# Fitting a nanobody to the UPF0102 protein A3A24_02430

A methionine on a helix of the UPF0102 protein A3A24_02430 sat within reach of all three binding loops, or CDRs, of the starting nanobody. Charged side chains flanked it, and a loop rich in leucine and proline lay nearby. Every structure and binding outcome here was predicted by computer, and none was measured.

Target sequence: MINKNTGRLGENMAAEYLRTNGYHILRRNYHVRGGEIDIIAKQNQTLVFIEVKTRRQNAGGYPEEAVTPKKLKRMDLAIQNYLMQKRQPPKEMRIDVISIELDKLPLPRIHHLKNITLEQTCSF

Starting nanobody: QVQLQESGGGLVQAGGSLRLSCAASGSVTSKSVMGWYRQAPGKQREFVAISFLGETDYAGSVKGRFTISRDNAKNTVYLQMNSLEPEDTAVYYCNVYNFRPDYWGQGTQVTVSA

The predicted pose of the binder on its target:
Amino acid sequence: MINKNTGRLGENMAAEYLRTNGYHILRRNYHVRGGEIDIIAKQNQTLVFIEVKTRRQNAGGYPEEAVTPKKLKRMDLAIQNYLMQKRQPPKEMRIDVISIELDKLPLPRIHHLKNITLEQTCSF
Amino acid sequence: QVQLQESGGGLVQAGGSLRLSCAASGSVTSKSVMGWYRQAPGKQREFVAISFLGETDYAGSVKGRFTISRDNAKNTVYLQMNSLEPEDTAVYYCNVYNFRPDYWGQGTQVTVSA
Repeated sequence: MINKNTGRLGENMAAEYLRTNGYHILRRNYHVRGGEIDIIAKQNQTLVFIEVKTRRQNAGGYPEEAVTPKKLKRMDLAIQNYLMQKRQPPKEMRIDVISIELDKLPLPRIHHLKNITLEQTCSF
Repeated sequence: QVQLQESGGGLVQAGGSLRLSCAASGSVTSKSVMGWYRQAPGKQREFVAISFLGETDYAGSVKGRFTISRDNAKNTVYLQMNSLEPEDTAVYYCNVYNFRPDYWGQGTQVTVSA
């Protein structure tokens, strides 16, 4: 069970991880009707849309759960809305997942999964 | 490079309180993650509490009894432990994480007698 403080803690960690690793944060908590993106960042010329997952306590055999098809559709809606407000389309863009395990050693354990696709989480 | 110094451990009777301190020096900033972990004899090291950018979180077994706090001006993190139980007996470790290799203290013993 994750409370509101745990989610904020994870998002703050993801943002600082990104800054430390050369990303430029453009937006956090971008919301539109029916869609949302936790972090929008830029790495060089690439626009990166990031889902942050904060976890506790998993003797995880499977290292990461993919973002659900429903979540990807919500992200896509927000991405399209964000892009419609730009004068120029980005040259490159991708969707990433940052998974943060607050109670693993070493703590925090951060897994940055780059360039996920709907094929990985949705068979439509 | 970070150096960590834990203090405040000791022997206390069940129901009692202790306050642990961890002074950090070196490359520690307000953007560092600071936390407490513990390891009881024969068990794996486990999470106790974490503090980052004004947010805190706790292991379920200590929530409501333990309080983490920090003083960024002194680069010091504290753990106020109330209502101590024998199950809290462990070596308590301080940790600092800068989103690079983490740093650990040497530990401070806490023993809770029945």

Numbering runs sequentially along each chain and follows no antibody scheme. At the start, the nanobody's CDRs gathered around that methionine, target M13, while its framework leaned on the loop around target L107. Each mutant was built on the best design so far and compared with it.

## Y58L

Binder Y58, in CDR2, made a backbone hydrogen bond to target R56. With leucine there, the design ranked about the same, and the mutation was dropped. The bond persisted, probably because it did not depend on the side chain.

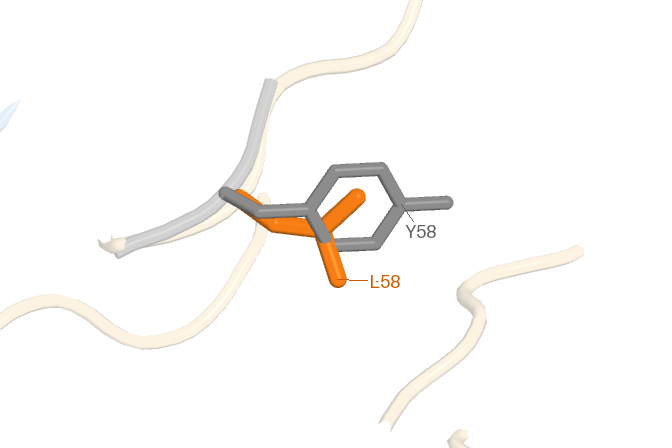
Y58L, with the old side chain gray and the new one orange; target residues, blue in close-ups, are too distant to appear. The close-ups each come from a single predicted structure, whose polar contacts are dashed; the description keeps to bonds found in a majority of the models.

## F99L

In CDR3, binder F99 rested against target M13, E16, Y17 and I110. Changing it to leucine sharply decreased predicted affinity. No reliable pose emerged, but a smaller side chain may have been unable to span the helix and the strand carrying I110.

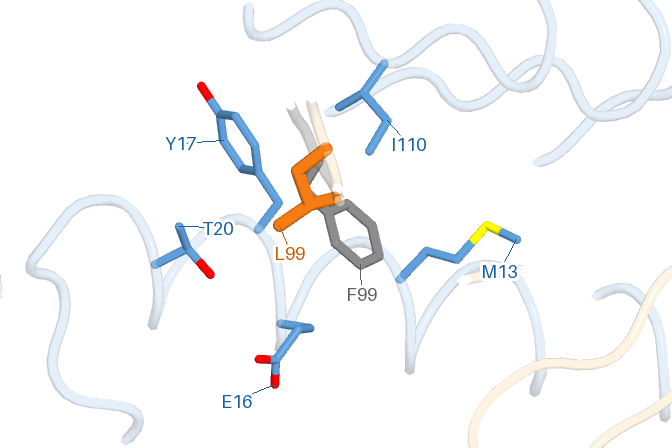
F99L beside target M13, E16, Y17, T20 and I110.

## F99T

Threonine next replaced the same ring between the target's helix and I110. This mutant ranked far lower and could not be placed with confidence. Both a hydrophobic and a polar substitute had now failed, suggesting that the broad aromatic surface mattered. F99 stayed.

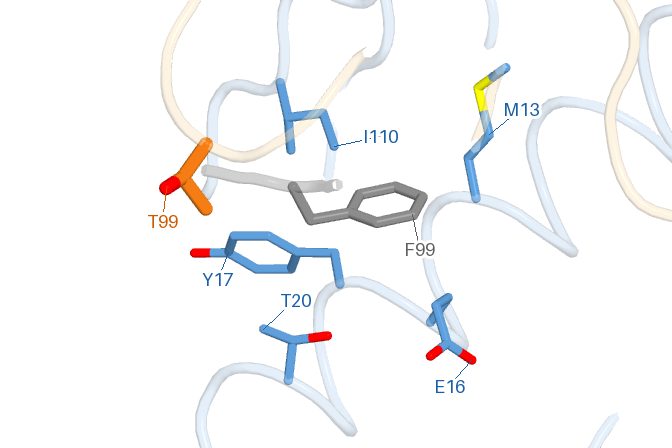
F99T laid onto the earlier design's pose, with target M13, E16, Y17, T20 and I110.

## Y97Q

Binder Y97, also in CDR3, lay against target L107 and P108. The glutamine mutant was predicted to bind worse and was set aside. Its pose was uncertain, though a flexible amide would plausibly cover these nonpolar residues less well than a ring.

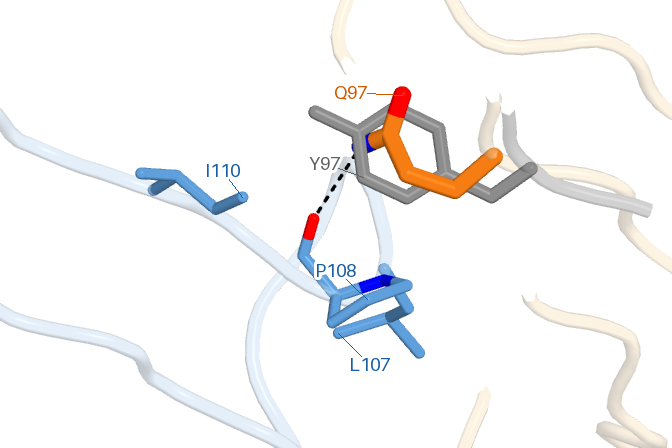
Y97Q near target L107, P108 and I110.

## F52M+E55D+D57L+D102K

In the binder's CDR2, F52 touched target L9, N12, M13 and E16. E55 touched target L9 and formed a salt bridge with R8, while D57 had a hydrogen bond to target T6 and a salt bridge with R56. In CDR3, D102 met target P106. Together, the four mutations were computed to be favorable, giving a new best design so far.

M52, D55 and K102 retained their predecessors' partners, and L57 settled against target R56 and L102. Binder T56 gained a backbone hydrogen bond to target N5, although binder I50 lost target M13 and binder K31 approached the like-charged target R19. No single mutation could be credited.

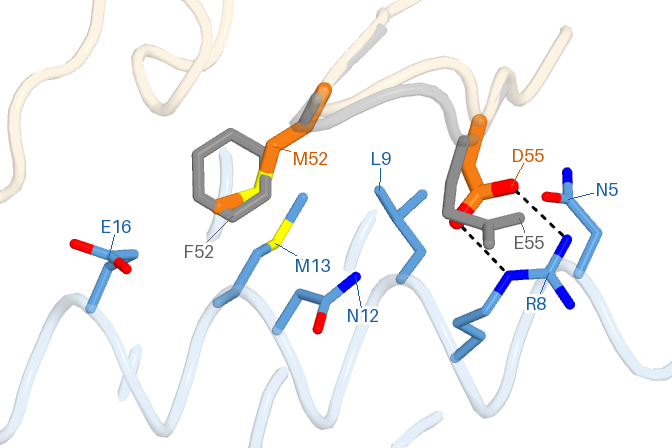
F52M+E55D with target N5, R8, L9, N12, M13 and E16.

## M52W

The newly installed M52 lay along target L9, N12, M13 and E16. Tryptophan in its place ranked far lower, so methionine stayed. There was no dependable pose to inspect, but the rigid double ring may have been too bulky against the helix.

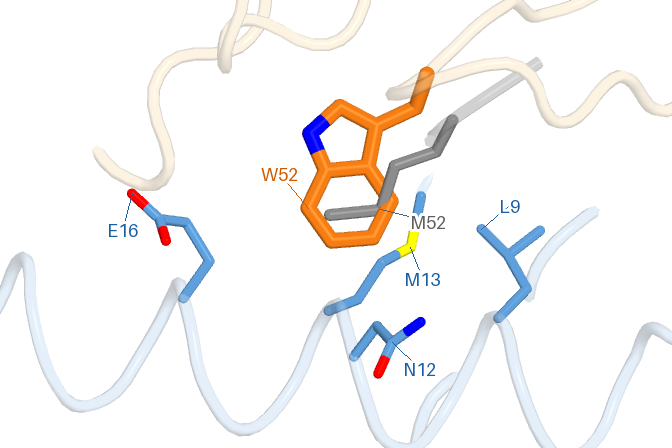
M52W beside target L9, N12, M13 and E16.

## N95L

Binder N95, at the base of CDR3, only grazed target L107. Predicted affinity increased with leucine, which was carried forward. L95 made fuller contact with L107, and matching one hydrophobic side chain to another likely helped. Nearby, binder R100 gained a hydrogen bond to the backbone of target T20 as F99 lost touch with that residue.

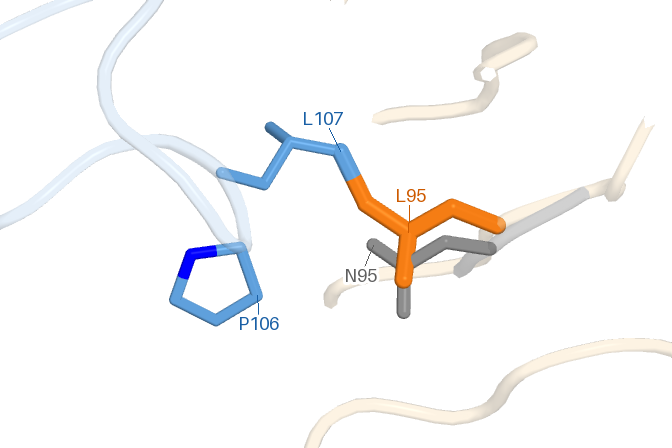
N95L next to target P106 and L107.

## D55K

Binder D55 touched target R8 and L9, forming a salt bridge with the arginine. Reversing its charge was computed to be strongly unfavorable, and aspartate was retained. K55 still reached both residues but put a positive charge beside R8, making repulsion the likely cause.

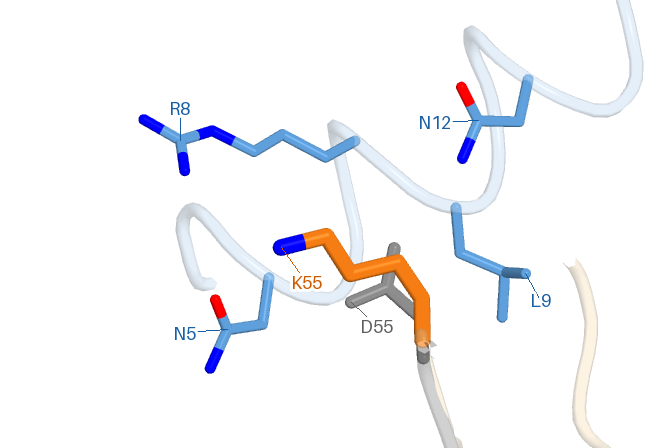
D55K with target N5, R8, L9 and N12.

## L57D

Binder L57, which leaned on target R56 and L102, was returned to its original aspartate. The mutant ranked higher and became the best design so far.

D57 touched target T6 and L102. In the framework, Y37 gained a hydrogen bond to the backbone of target L102, F47 reached that same leucine, and R45 met target L107. Binder Y37 and M52 let go of target L105 and L9, respectively. Aspartate may have suited this partly polar edge better, and the earlier combination had perhaps advanced despite D57L.

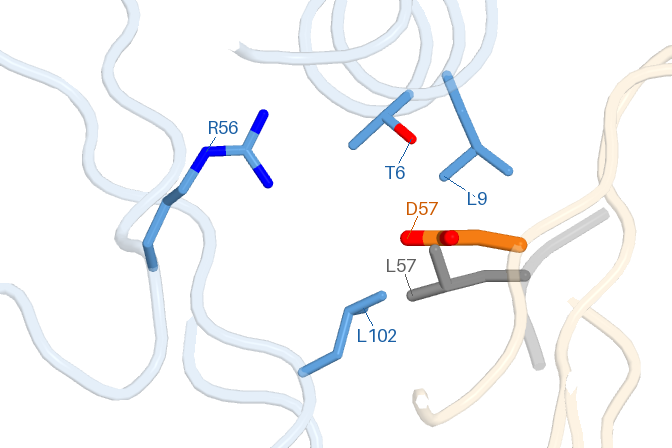
L57D among target T6, L9, R56 and L102.

## G54S

Binder G54, in CDR2, had no lasting contact with the target. Serine left predicted affinity essentially unchanged and was not kept. It found no steady partner either.

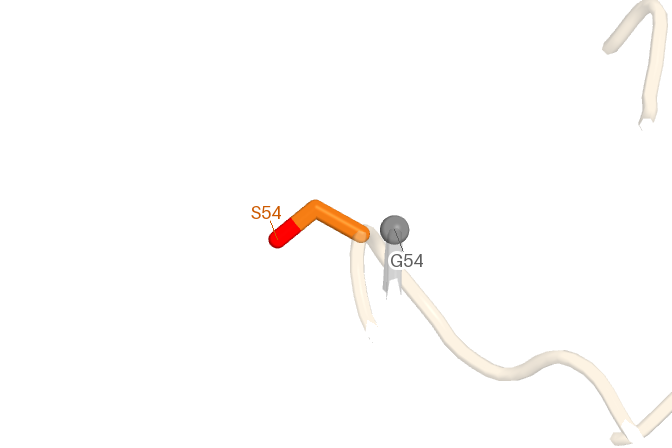
G54S, with no target residue near enough to draw.

## T29S

Over in CDR1, binder T29 also lacked a consistent target contact. The serine mutant ranked about level, so threonine remained. S29 was equally unengaged, suggesting that the missing methyl group had done little for the interface.

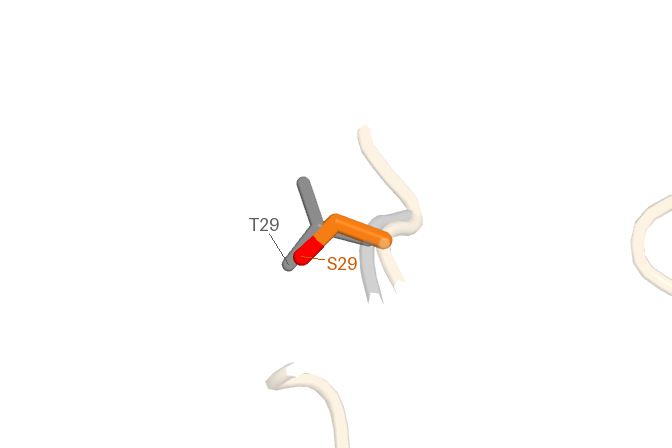
T29S, with the target too far away to be shown.

## M52L

Binder M52 now touched target N12, M13 and E16. With leucine substituted, the design was predicted to bind much worse and was discarded.

L52 reached target L9, N12 and M13, leaving E16 to binder L53. Binder K31 lost its salt bridge with E16, and the framework's R45 and F47 lost target L107 and L102. Leucine's branching may have changed how the nanobody sat on the helix, with effects well beyond the mutation.

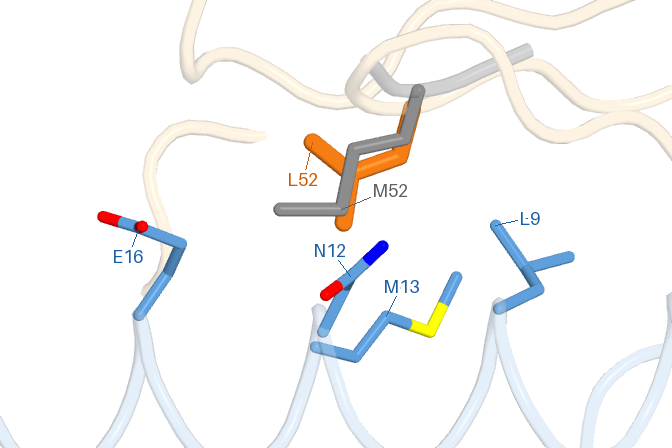
M52L against target L9, N12, M13 and E16.

## Y97W

At this stage binder Y97 covered target P108 and I110. Tryptophan was computed to be roughly neutral and was not adopted. It held both contacts and added target M13. Set beside the glutamine result, this suggested that an aromatic ring was useful but a larger one offered little more.

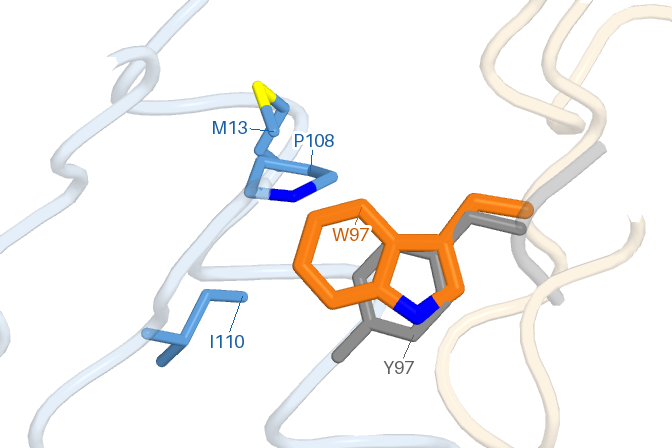
Y97W with target M13, P108 and I110.

## L53I

Binder L53, in CDR2, rested on target N12. Swapping it for its isomer isoleucine caused a large decrease in predicted affinity, and leucine stayed. Branching closer to the backbone might have strained the loop, but without a trustworthy pose the contacts offered no explanation.

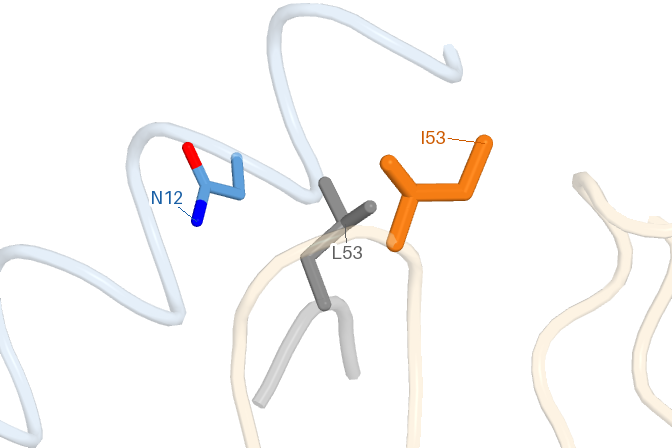
L53I beside target N12.

## D55Y

Tyrosine replaced binder D55, the neighbor of target L9 and salt-bridge partner of R8. The mutant was predicted to bind about as well, and D55 was kept. Y55 lay against target N5, R8 and L9, while binder K63 came near the like-charged target R56. The ring's packing may have offset the lost salt bridge, without the repulsion from R8 that lysine had brought.

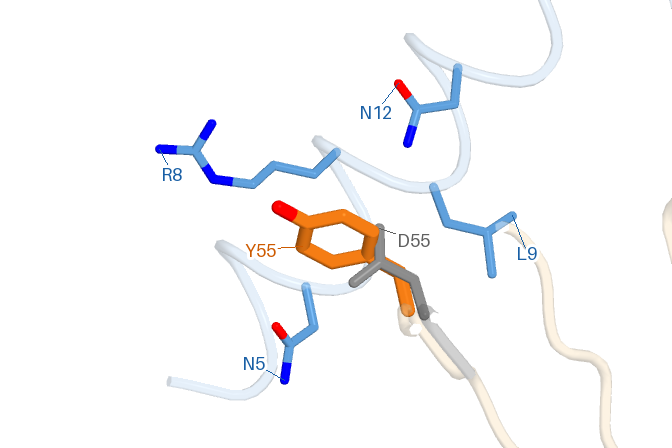
D55Y near target N5, R8, L9 and N12.

## L95H

Binder L95 by now sat against target P108. Histidine there ranked far lower and was rejected. It only brushed target P106 and L107. Binder Y37 lost its hydrogen bond to target L102, F47 lost that leucine too, and R45 moved from target L107 to L105, although binder I50 regained target M13. A polar ring probably seated this hydrophobic loop less well.

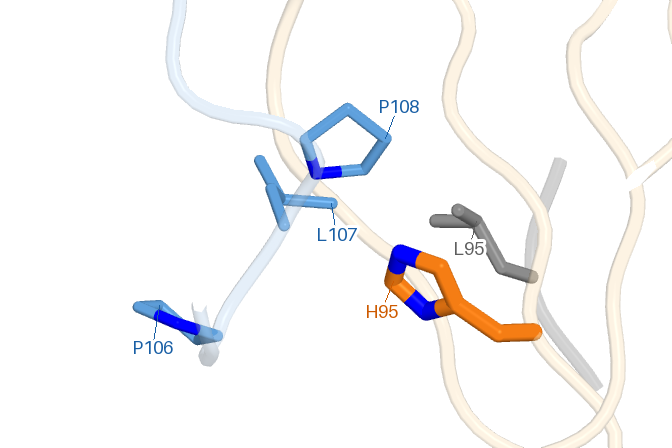
L95H alongside target P106, L107 and P108.

## M52F+L95N+Y97D+K102N

Binder M52 touched target N12, M13 and E16. In CDR3, L95, Y97 and K102 converged on target P108, with Y97 also reaching I110, and K102 touching L107 and hydrogen bonding to the P108 backbone. Changing all four was computed to be highly unfavorable, and none of the mutations was kept.

F52 added target L9, N95 scarcely reached L107, and D97 lay on L107 and P108. N102 touched target P106 and bonded to the L107 backbone. The framework traded contacts with target L102 and L107 for L105. Putting polar groups against a nonpolar loop was a plausible cost, but the individual effects could not be separated.

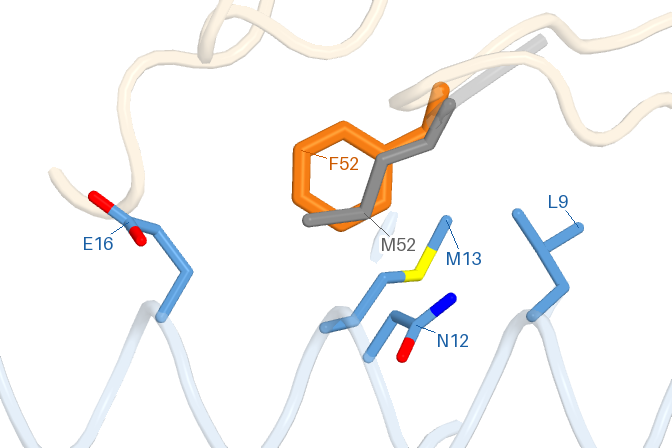
M52F with target L9, N12, M13 and E16.

## P101V

Binder P101, in CDR3, made no sustained contact with the target. The valine mutant was predicted to bind better and became the best design so far. V101 had no steady partner either, but neighboring K102 gained a hydrogen bond to the backbone of target L107. Removing proline's constraint may have let CDR3 adjust.

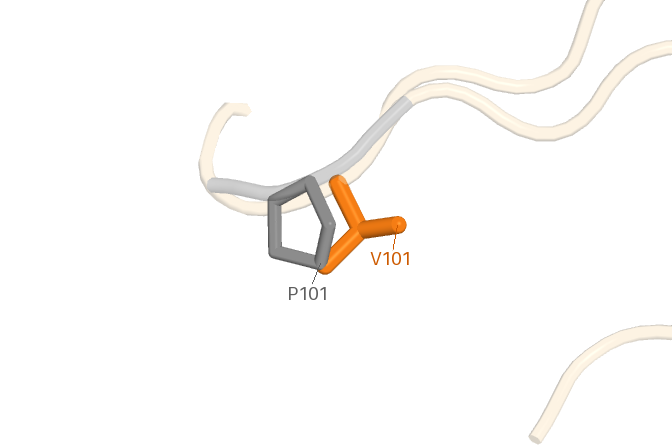
P101V, with no target residue close enough to appear.

## M52Y+D55N+T56M+D57N

Within CDR2, M52 touched target N12, M13 and E16, and T56 skimmed target N5 and L9. Binder D55 and D57 formed salt bridges with target R8 and R56, hydrogen bonded to N12 and T6, and touched L9 and L102, respectively. Predicted affinity decreased steeply when all four were replaced, and the mutant was dropped.

The nanobody shifted. Y52 met target L9, M13 and P108, N55 touched L9, and N57 moved to L105, while M56 had no stable partner. Binder V33 lost target M13, and Y37 lost its hold on the target loop. Removing both acids while adding bulk may have displaced CDR2, though no one mutation could be blamed.

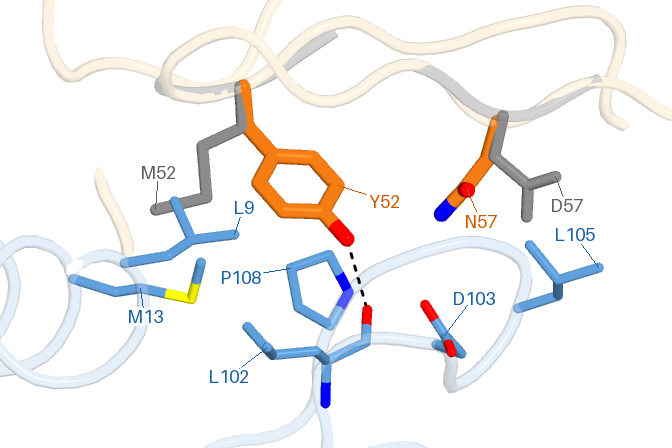
M52Y+D57N with the old binder laid onto the new pose, showing target L9, M13, L102, D103, L105 and P108.

## F52M+E55D+N95L+P101V+D102K

The best design overall was the one produced by P101V, carrying these five mutations. It ranked far higher than the starting nanobody, and its interface was predicted with confidence.

Final nanobody: QVQLQESGGGLVQAGGSLRLSCAASGSVTSKSVMGWYRQAPGKQREFVAISMLGDTDYAGSVKGRFTISRDNAKNTVYLQMNSLEPEDTAVYYCLVYNFRVKYWGQGTQVTVSA

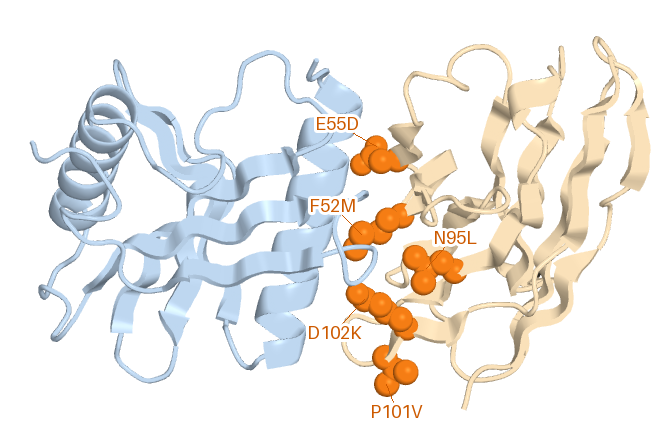
The final complex, with the target pale blue, the binder pale orange and side chains that differ from the start as orange spheres.

## What this target wants from a binder

Against the helix around target M13, the predictions favored an aromatic F99, a flexible M52 and leucine at binder position 53. Shape appeared to matter as much as hydrophobicity, since even F99L, M52L and L53I ranked far lower.

Along target L107, P108 and I110, they favored leucine at binder position 95 and an aromatic ring at 97. Valine was preferred to proline at 101, perhaps because it helped binder K102 bond to the target's backbone. Framework residues Y37, R45, F47 and W104 completed the contact with the target loop.

At the positively charged edge, aspartate was preferred to leucine at binder position 57, near target T6 and R56. Position 55, facing target R8, accepted aspartate or tyrosine.

The predictions argued against a positive charge at binder position 55, small or medium polar residues at 95 and 97, a smaller side chain at 99, and leucine or tryptophan at 52.